# Designing a nanobody against a Campylobacter MmcQ/YjbR protein

The target is a putative DNA-binding protein of the MmcQ/YjbR family from Campylobacter, possibly one domain of it.

Target sequence: MILEDILAHILTKYKVAPENIFVKHPGVSVFRHKISKKWFALLLSVKVEKIKYDDVDFDGTITLLNLKLPPGLIVLLTDNKTFLPAYHMNKRHWISINLDSPQINKGLVYDLIKQSFDLSLKEQEI

Starting nanobody, numbered sequentially along the chain: DVQLVESGGGLVQPGGSLRLSCAASESGRIVFTIAWYRQGPGEQRELVAVIFVSGYEAYADSVKGRFTISRDNAKNMVYLLMSNLRPEDTAVYYCNRIDGGPWGQGTQVTVSS

Modelled complex:
């Protein structure tokens, strides 16, 4: 499954394990830079009715990966199917990726994780 | 940081085509995600196309279907093929890393009847 591959990728490439820091929401995982504790990814499940999603025949739960990206890239990528407006995050600086999308591109997801990790790292240096 | 140099701009009639080129100014390899931006008179620089390391391409709605970004690793080049050009495409075009880097001088594209 793509989720397992993404978790392994983040652990192997960035040496970051998911943290479940929300006691009331144990299914929400956060990925943080080790020193600054800045978030660069969140993993969560959400019911489709709580988000803007173009698949009208699906009313179940999807798995989202939230990443921090430049605002221009977020606008360019958002298609309301695979790339959604950020759920519970600042929509100008975060995007939600539907990991259950049949059109998901693993290589692109890895590129975007790198962009989010590097963007959040530069912020801590300033 | 690798300095990128834009070329290929010029004056073209509406409906015309141009191919812009993005090259490293020295021996640096273009091994990162590259984006083309444009800036019209009095406007902010806007992202128009991106090509990721994975080869995935994405485009702004305003240029989708008309512009094609590509990468030629053998030539160490990134290109922007612009077709069916319109007066509103008039701008200085820049290439840069999507995560930021030094801006080049850009290349002027002027679409005028």
């Amino acid at each position: 499954m793509i989720l397992e591959d993404i978790l392994a990728h983040i652990l192997t490439k960035y040496k970051v394990a998911p943290e479940n820091i929300f006691v009331k929401h144990p299914g929400v995982s956060v990925f943080r830079h080790k020193i600054s504790k800045k978030w660069f990814a969140l993993l969560l499940s959400v019911k489709v009715e709580k988000i803007k999603y173009d698949d009208v025949d699906f009313d179940g739960t999807i798995t989202l990966l939230n990443l921090k990206l430049p605002p221009g890239l977020i606008v360019l990528l958002t298609d309301n199917k695979t790339f959604l407006p950020a759920y519970h995050m600042n929509k100008r600086h975060w995007i939600s990726i539907n990991l259950d999308s049949p059109q998901i591109n693993k290589g692109l997801v890895y590129d975007l994780i790198k962009q989010s990790f590097d963007l959040s790292l530069k912020e801590q240096e300033i | 940081d690798v300095q990128l140099v834009e070329s290929g701009g010029g004056l073209v009639q509406p409906g015309g085509s141009l191919r812009l080129s993005c090259a490293a100014s020295e021996s640096g390899r273009i091994v990162f995600t590259i984006a083309w931006y444009r800036q019209g008179p009095g406007e902010q620089r806007e992202l128009v196309a991106v090509i990721f390391v994975s080869g995935y391409e994405a485009y702004a709605d305003s240029v989708k279907g008309r512009f094609t970004i590509s990468r030629d690793n053998a030539k160490n080049m990134v290109y922007l093929l612009m077709s069916n050009l319109r007066p509103e495409d008039t701008a200085v075009y820049y290439c840069n890393r999507i995560d930021g880097g030094p801006w080049g001088q850009g290349t002027q594209v002027t679409v005028s009847s």

All structures and effects here come from comparing computed models, not from measurement.

## CDR2 and the target's helices

Round 1 makes A58→S + Y59→R in CDR2 of the starting nanobody, the first template. A58 rests against the target's L76, which Y59 only grazes. Applied to the template, the pair is predicted to disfavor binding, and it is dropped. Both new residues keep those contacts, but the nanobody's framework residue L47 loses the target's L73. Polar groups may be a poor match for this leucine surface.

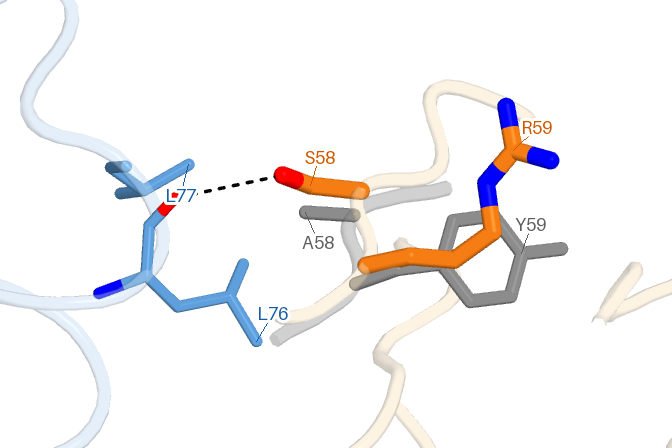
A58→S + Y59→R beside the target's L76 and L77, with old side chains gray, new ones orange and target residues blue. Each close-up shows one of several predicted models, with close polar atoms joined by dashes; a bond that most other predictions lack is treated as absent in the text.

Round 2 tries Y56→E + A58→T, replacing residues that lie against the target's L108 and L76, respectively. On this prediction, binding would be about the same, so the template stays. T58 still meets L76, while E56 trades L108 for a hydrogen bond to the target's N105. Elsewhere, the nanobody's T33 gains a hydrogen bond and its S54 loses one, so gains and losses may cancel.

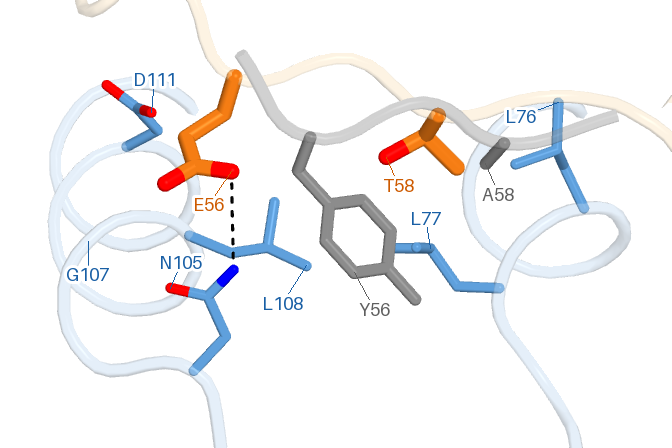
Y56→E + A58→T near the target's L76, N105 and L108.

Round 3 combines S54→Q with I98→N in CDR3. S54 sits against the target's G107 and hydrogen-bonds to its D111 through both backbone and side chain, while I98 leans on the target's Q115. The predicted call is far worse. The model cannot place this variant reliably, so there are no new contacts to interpret, and it is discarded.

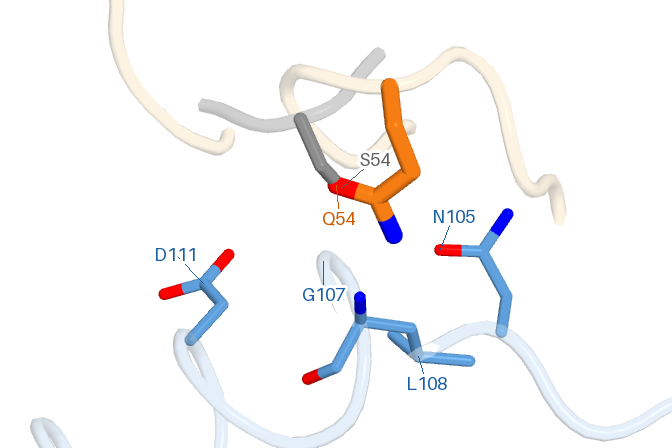
S54→Q with the target's N105, G107, L108 and D111.

Round 4 makes F52→Q + Y59→L. F52 nestles among the target's L73, L108, D111 and L112, whereas Y59 just reaches its L76. The pair strongly disfavors predicted binding and is rejected. Again no dependable binding mode emerges. A polar amide is a plausible misfit among leucines, although the two mutations are not separated here.

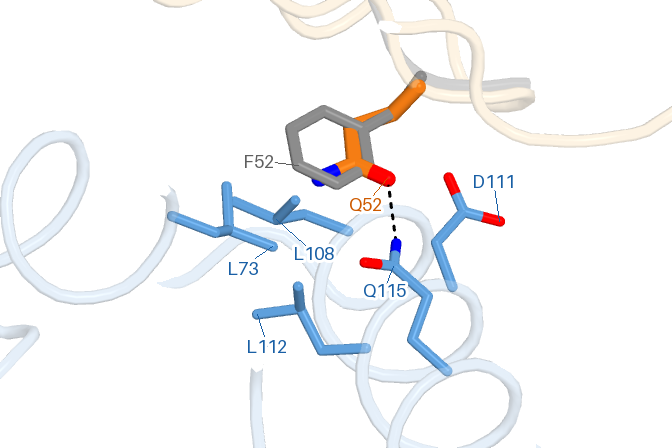
F52→Q among the target's L73, L108, D111, L112 and Q115.

Round 5 tests V53→P alone, at a CDR2 residue that only brushes the target's D111. On this prediction, binding would be stronger, and the variant becomes the template. P53 fits more closely against D111, although the nanobody's L47 loses the target's L73. Proline restricts backbone rotation, so it may steady the loop between the contacts made by F52 and S54.

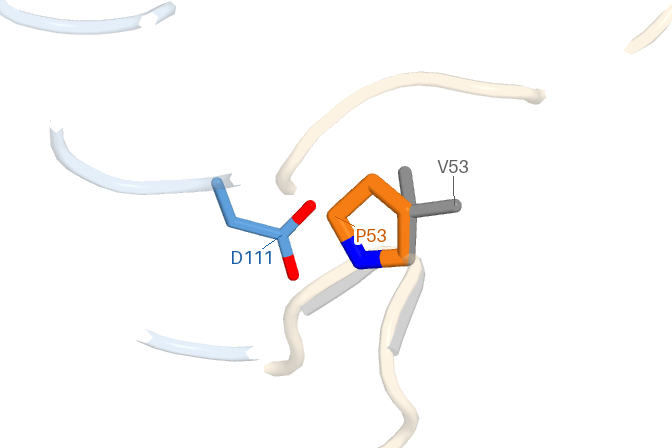
V53→P beside the target's D111.

Round 6 makes F52→L + P53→L, replacing the ring among the target's leucines and the proline against its D111. The computed call is worse, and the template stands. L53 makes a backbone hydrogen bond to D111, but L52 retains only the target's D111 and L112, losing L73 and L108. Leucine may be too small to span the patch, and losing the proline may add to the cost.

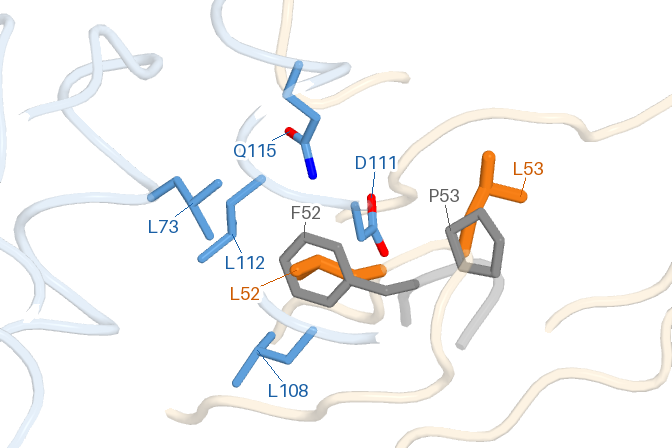
F52→L + P53→L near the target's L73, L108, D111 and L112.

## The loops around the target's D111 and Q115

Round 7 pairs T33→D in CDR1 with G100→S in CDR3. In the current template, T33 hydrogen-bonds to the target's Q115, and G100 skims its K122. The pair is predicted to favor binding, and both mutations are carried forward. D33 keeps the hydrogen bond, while S100 has no persistent partner. The nanobody's I98 gains the target's P70, but its R97 comes near the like-charged target residue K114. A carboxylate may accept the glutamine's hydrogen bond better than a hydroxyl does, though neither mutation can be credited alone.

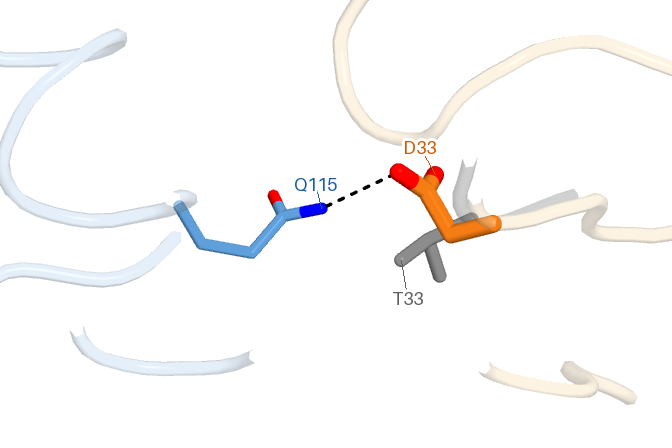
T33→D beside the target's Q115.

Round 8 makes the single mutation F52→T, removing the ring that touches the target's L73, L108, D111 and L112. On this prediction, binding would be much weaker, so F52 stays. T52 touches and hydrogen-bonds to D111 but reaches none of the leucines, and the nanobody's I98 loses the target's Q115. A new hydrogen bond apparently cannot replace broad hydrophobic contact, an inference consistent with the earlier glutamine and leucine variants.

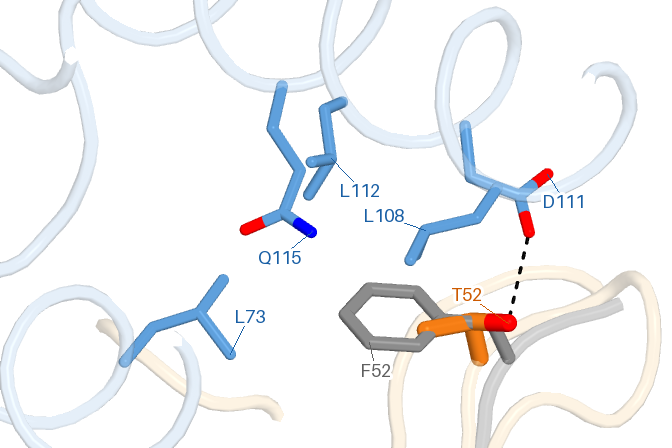
F52→T among the target's L73, L108, D111, L112 and Q115.

Round 9 tries D33→N + P53→A. D33 hydrogen-bonds to the target's Q115, and P53 rests on its D111. The predicted call is worse, and neither mutation is kept. N33 loses the hydrogen bond and only grazes D111 and Q115, while A53 draws back to a slight contact with D111. Either loss could account for the result.

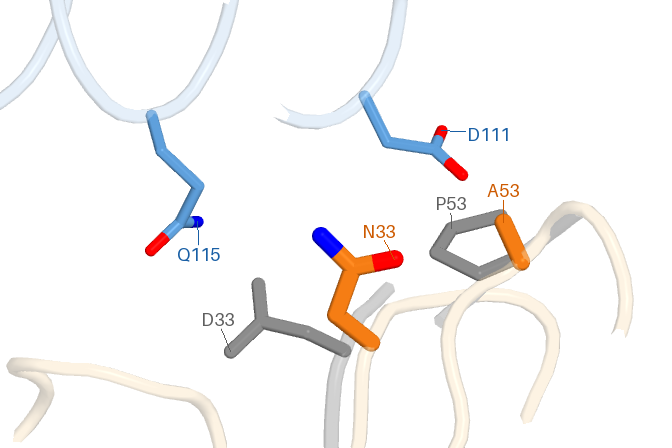
D33→N + P53→A beside the target's D111 and Q115.

Round 10 makes S54→N + A58→Y, changing the serine bonded to the target's D111 and the alanine against its L76. Applied to the template, the pair strongly disfavors modelled binding and is set aside. The variant's position on the target is too uncertain to show which mutation is responsible.

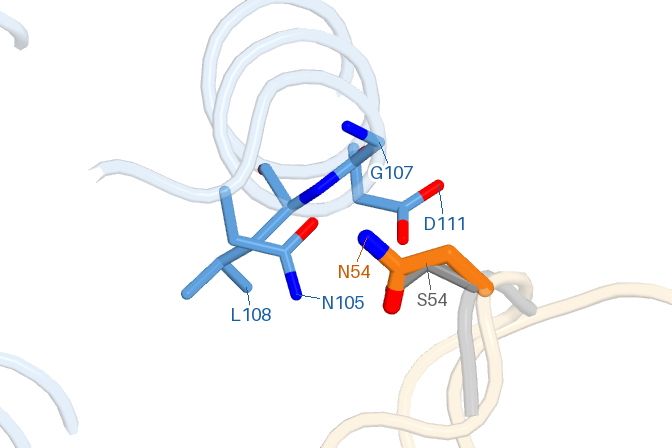
S54→N near the target's N105, G107, L108 and D111, with the variant laid onto the earlier design's pose.

## The rim near the target's L76 and P70

Round 11 tests Y59→M, where the tyrosine makes only glancing contact with the target's L76. On this prediction, binding would be essentially no different, and the template keeps Y59. M59 touches L76 just as lightly, suggesting that the aromatic ring contributes little here.

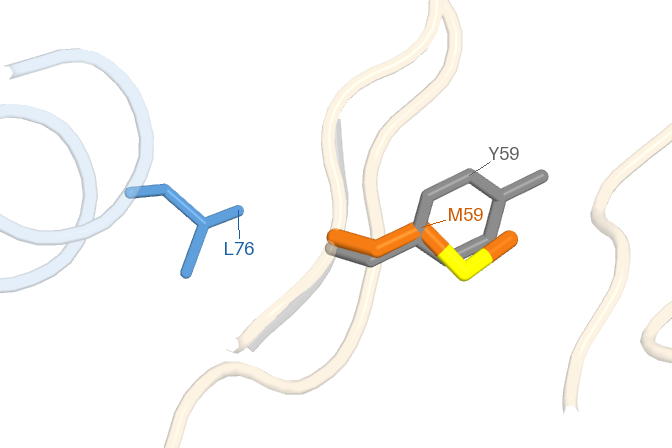
Y59→M beside the target's L76.

Round 12 makes D99→Y in CDR3, where the aspartate lies against the target's P70. The computed call is worse, so D99 remains. Y99 reaches the target's P70, Q115 and L119, but the neighboring nanobody residue I98 loses Q115. The bulky ring may displace an existing contact, so touching more residues need not make a better fit.

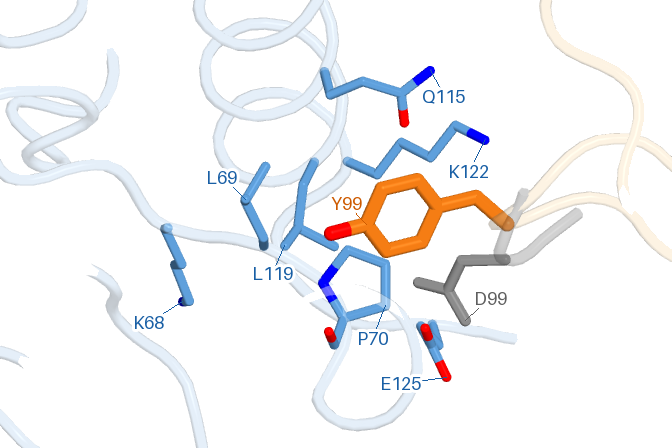
D99→Y with nearby target residues including P70, Q115, L119 and K122.

## The face at the target's G107 and D111

Round 13 combines S54→V + I98→M. S54 meets the target's G107 and hydrogen-bonds to its D111, while I98 touches the target's P70, L73 and Q115. The pair is predicted to disfavor binding strongly and is dropped. V54 touches the target's G107 and L108 but loses the bonding to D111, and M98 keeps only L73. The nanobody's P53 also leaves D111, while its D33 approaches that like charge. The target's aspartate thus seems to lose partners and gain a repulsion.

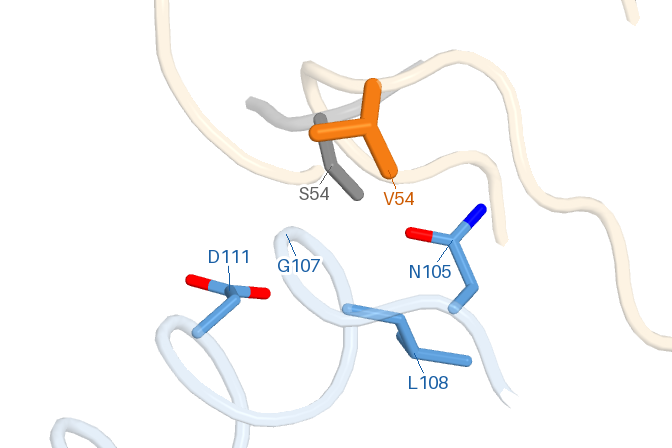
S54→V near the target's N105, G107, L108 and D111.

Round 14 makes P53→V + D99→N, at residues resting on the target's D111 and P70, respectively. On this prediction, binding would be weaker, and the template is unchanged. N99 keeps P70 and adds a backbone hydrogen bond to the target's K122. However, V53 only brushes D111, the nanobody's S54 loses its side-chain bond to that residue, and its D33 again comes near the like charge. This agrees with round 5, where proline outperforms valine.

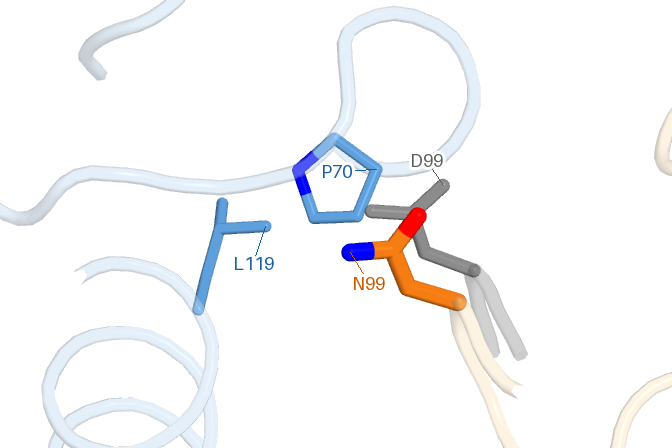
D99→N near the target's P70 and L119.

Round 15 tries S54→R + Y59→T, replacing the hydroxyl bonded to the target's D111 and the ring grazing its L76. The predicted call is worse, and the pair is rejected. R54 keeps the backbone hydrogen bond, forms a salt bridge with D111 and touches the target's G107 and Y110. T59 still skims L76. These contacts look favorable and do not explain the loss.

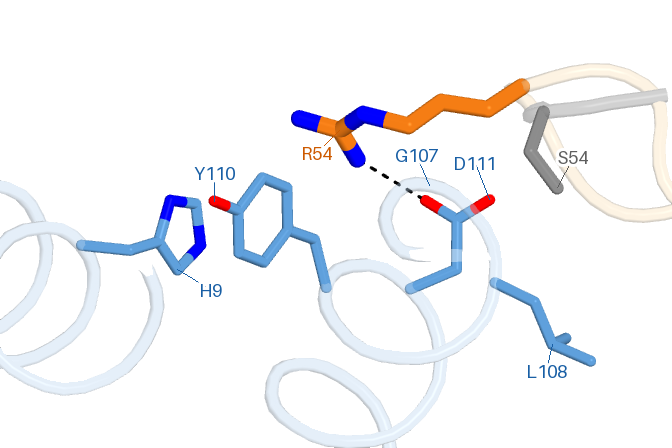
S54→R near the target's G107, L108, Y110 and D111.

## The patch around the target's L76 and L108

Round 16 makes Y56→F + Y59→D. Y56 lies against the target's L108, and Y59 sits at the edge of its L76. The pair strongly disfavors computed binding and is not kept. F56 retains L108 and gains the target's L77, while D59 stays in light contact with L76. The contacts offer no clear cause, though a charge beside leucine or the missing hydroxyl at position 56 could contribute.

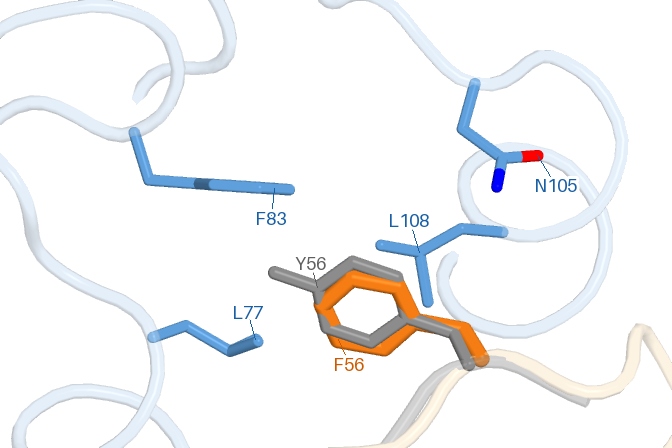
Y56→F near the target's L77, F83, N105 and L108.

Round 17 pairs S54→K + Y56→W, changing the serine at the target's G107 and D111 and the tyrosine on its L108. On this prediction, binding would be far weaker, so the template holds. The model finds no trustworthy placement. Two larger side chains close together may crowd the loop, but that remains conjecture.

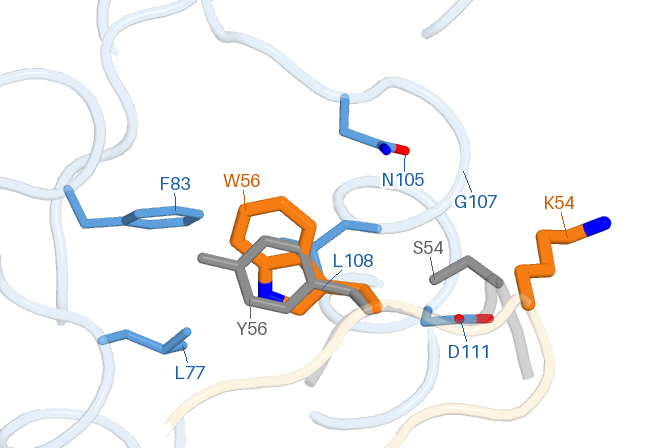
S54→K + Y56→W near the target's N105, G107, L108 and D111.

Round 18 makes A58→F + G101→T. A58 touches only the target's L76, and G101 in CDR3 has no lasting target contact. The predicted call is better, and both mutations enter the template. F58 spreads across the target's L76, L77, F83 and L108, while T101 still lacks a partner. The nanobody's F52 also gains the target's Q115, and its Y56 gains N105. The ring probably covers hydrophobic surface that alanine cannot reach, although it is not tested alone. The similar tyrosine fares badly in round 10, where S54 changes too.

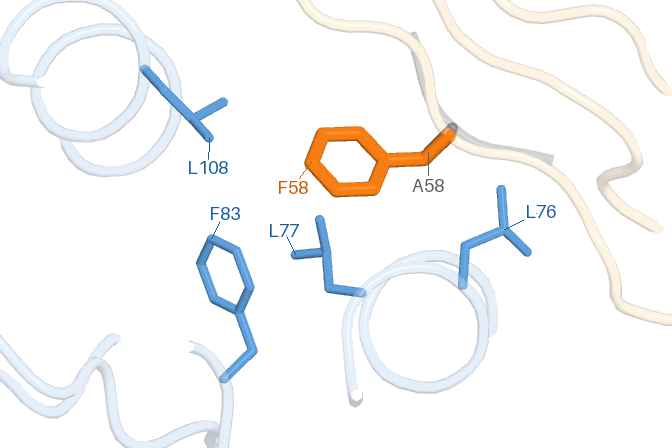
A58→F among the target's L76, L77, F83 and L108.

## What the target wants from a binder

The best design carries T33→D + V53→P + A58→F + G100→S + G101→T. It is predicted to bind far better than the starting nanobody, with a confidently modelled interface.

Final sequence: DVQLVESGGGLVQPGGSLRLSCAASESGRIVFDIAWYRQGPGEQRELVAVIFPSGYEFYADSVKGRFTISRDNAKNMVYLLMSNLRPEDTAVYYCNRIDSTPWGQGTQVTVSS

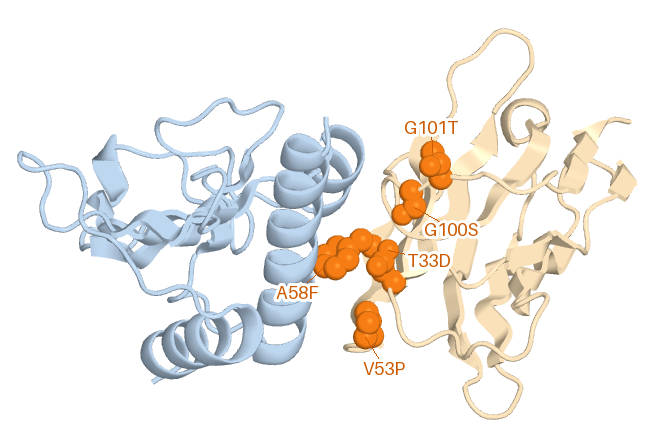
The final complex, with the target pale blue, the nanobody pale orange and side chains that differ from the start as orange spheres.

The predictions favor aromatic cover over the target's hydrophobic helical surface. The nanobody's F52 spans the target's L73, L108 and L112, and its F58 appears to extend that cover to L76, L77 and F83. The nanobody's L47, Y56 and I98 complete the contact.

Beside this patch, the predictions favor compact partners for the target's polar residues: proline at nanobody position 53, serine at 54 to hydrogen-bond with the target's D111, and a hydrogen-bond acceptor such as aspartate at 33 facing its Q115. Every variant lacking S54 fares worse, although each carries a second mutation. Nanobody position 59 tolerates methionine, and the contributions of S100 and T101 remain unresolved.

The predictions argue against smaller or polar residues at nanobody position 52, tyrosine at 99, and changes that disturb the bonding to the target's D111. An added hydrogen bond or salt bridge does not by itself improve predicted binding.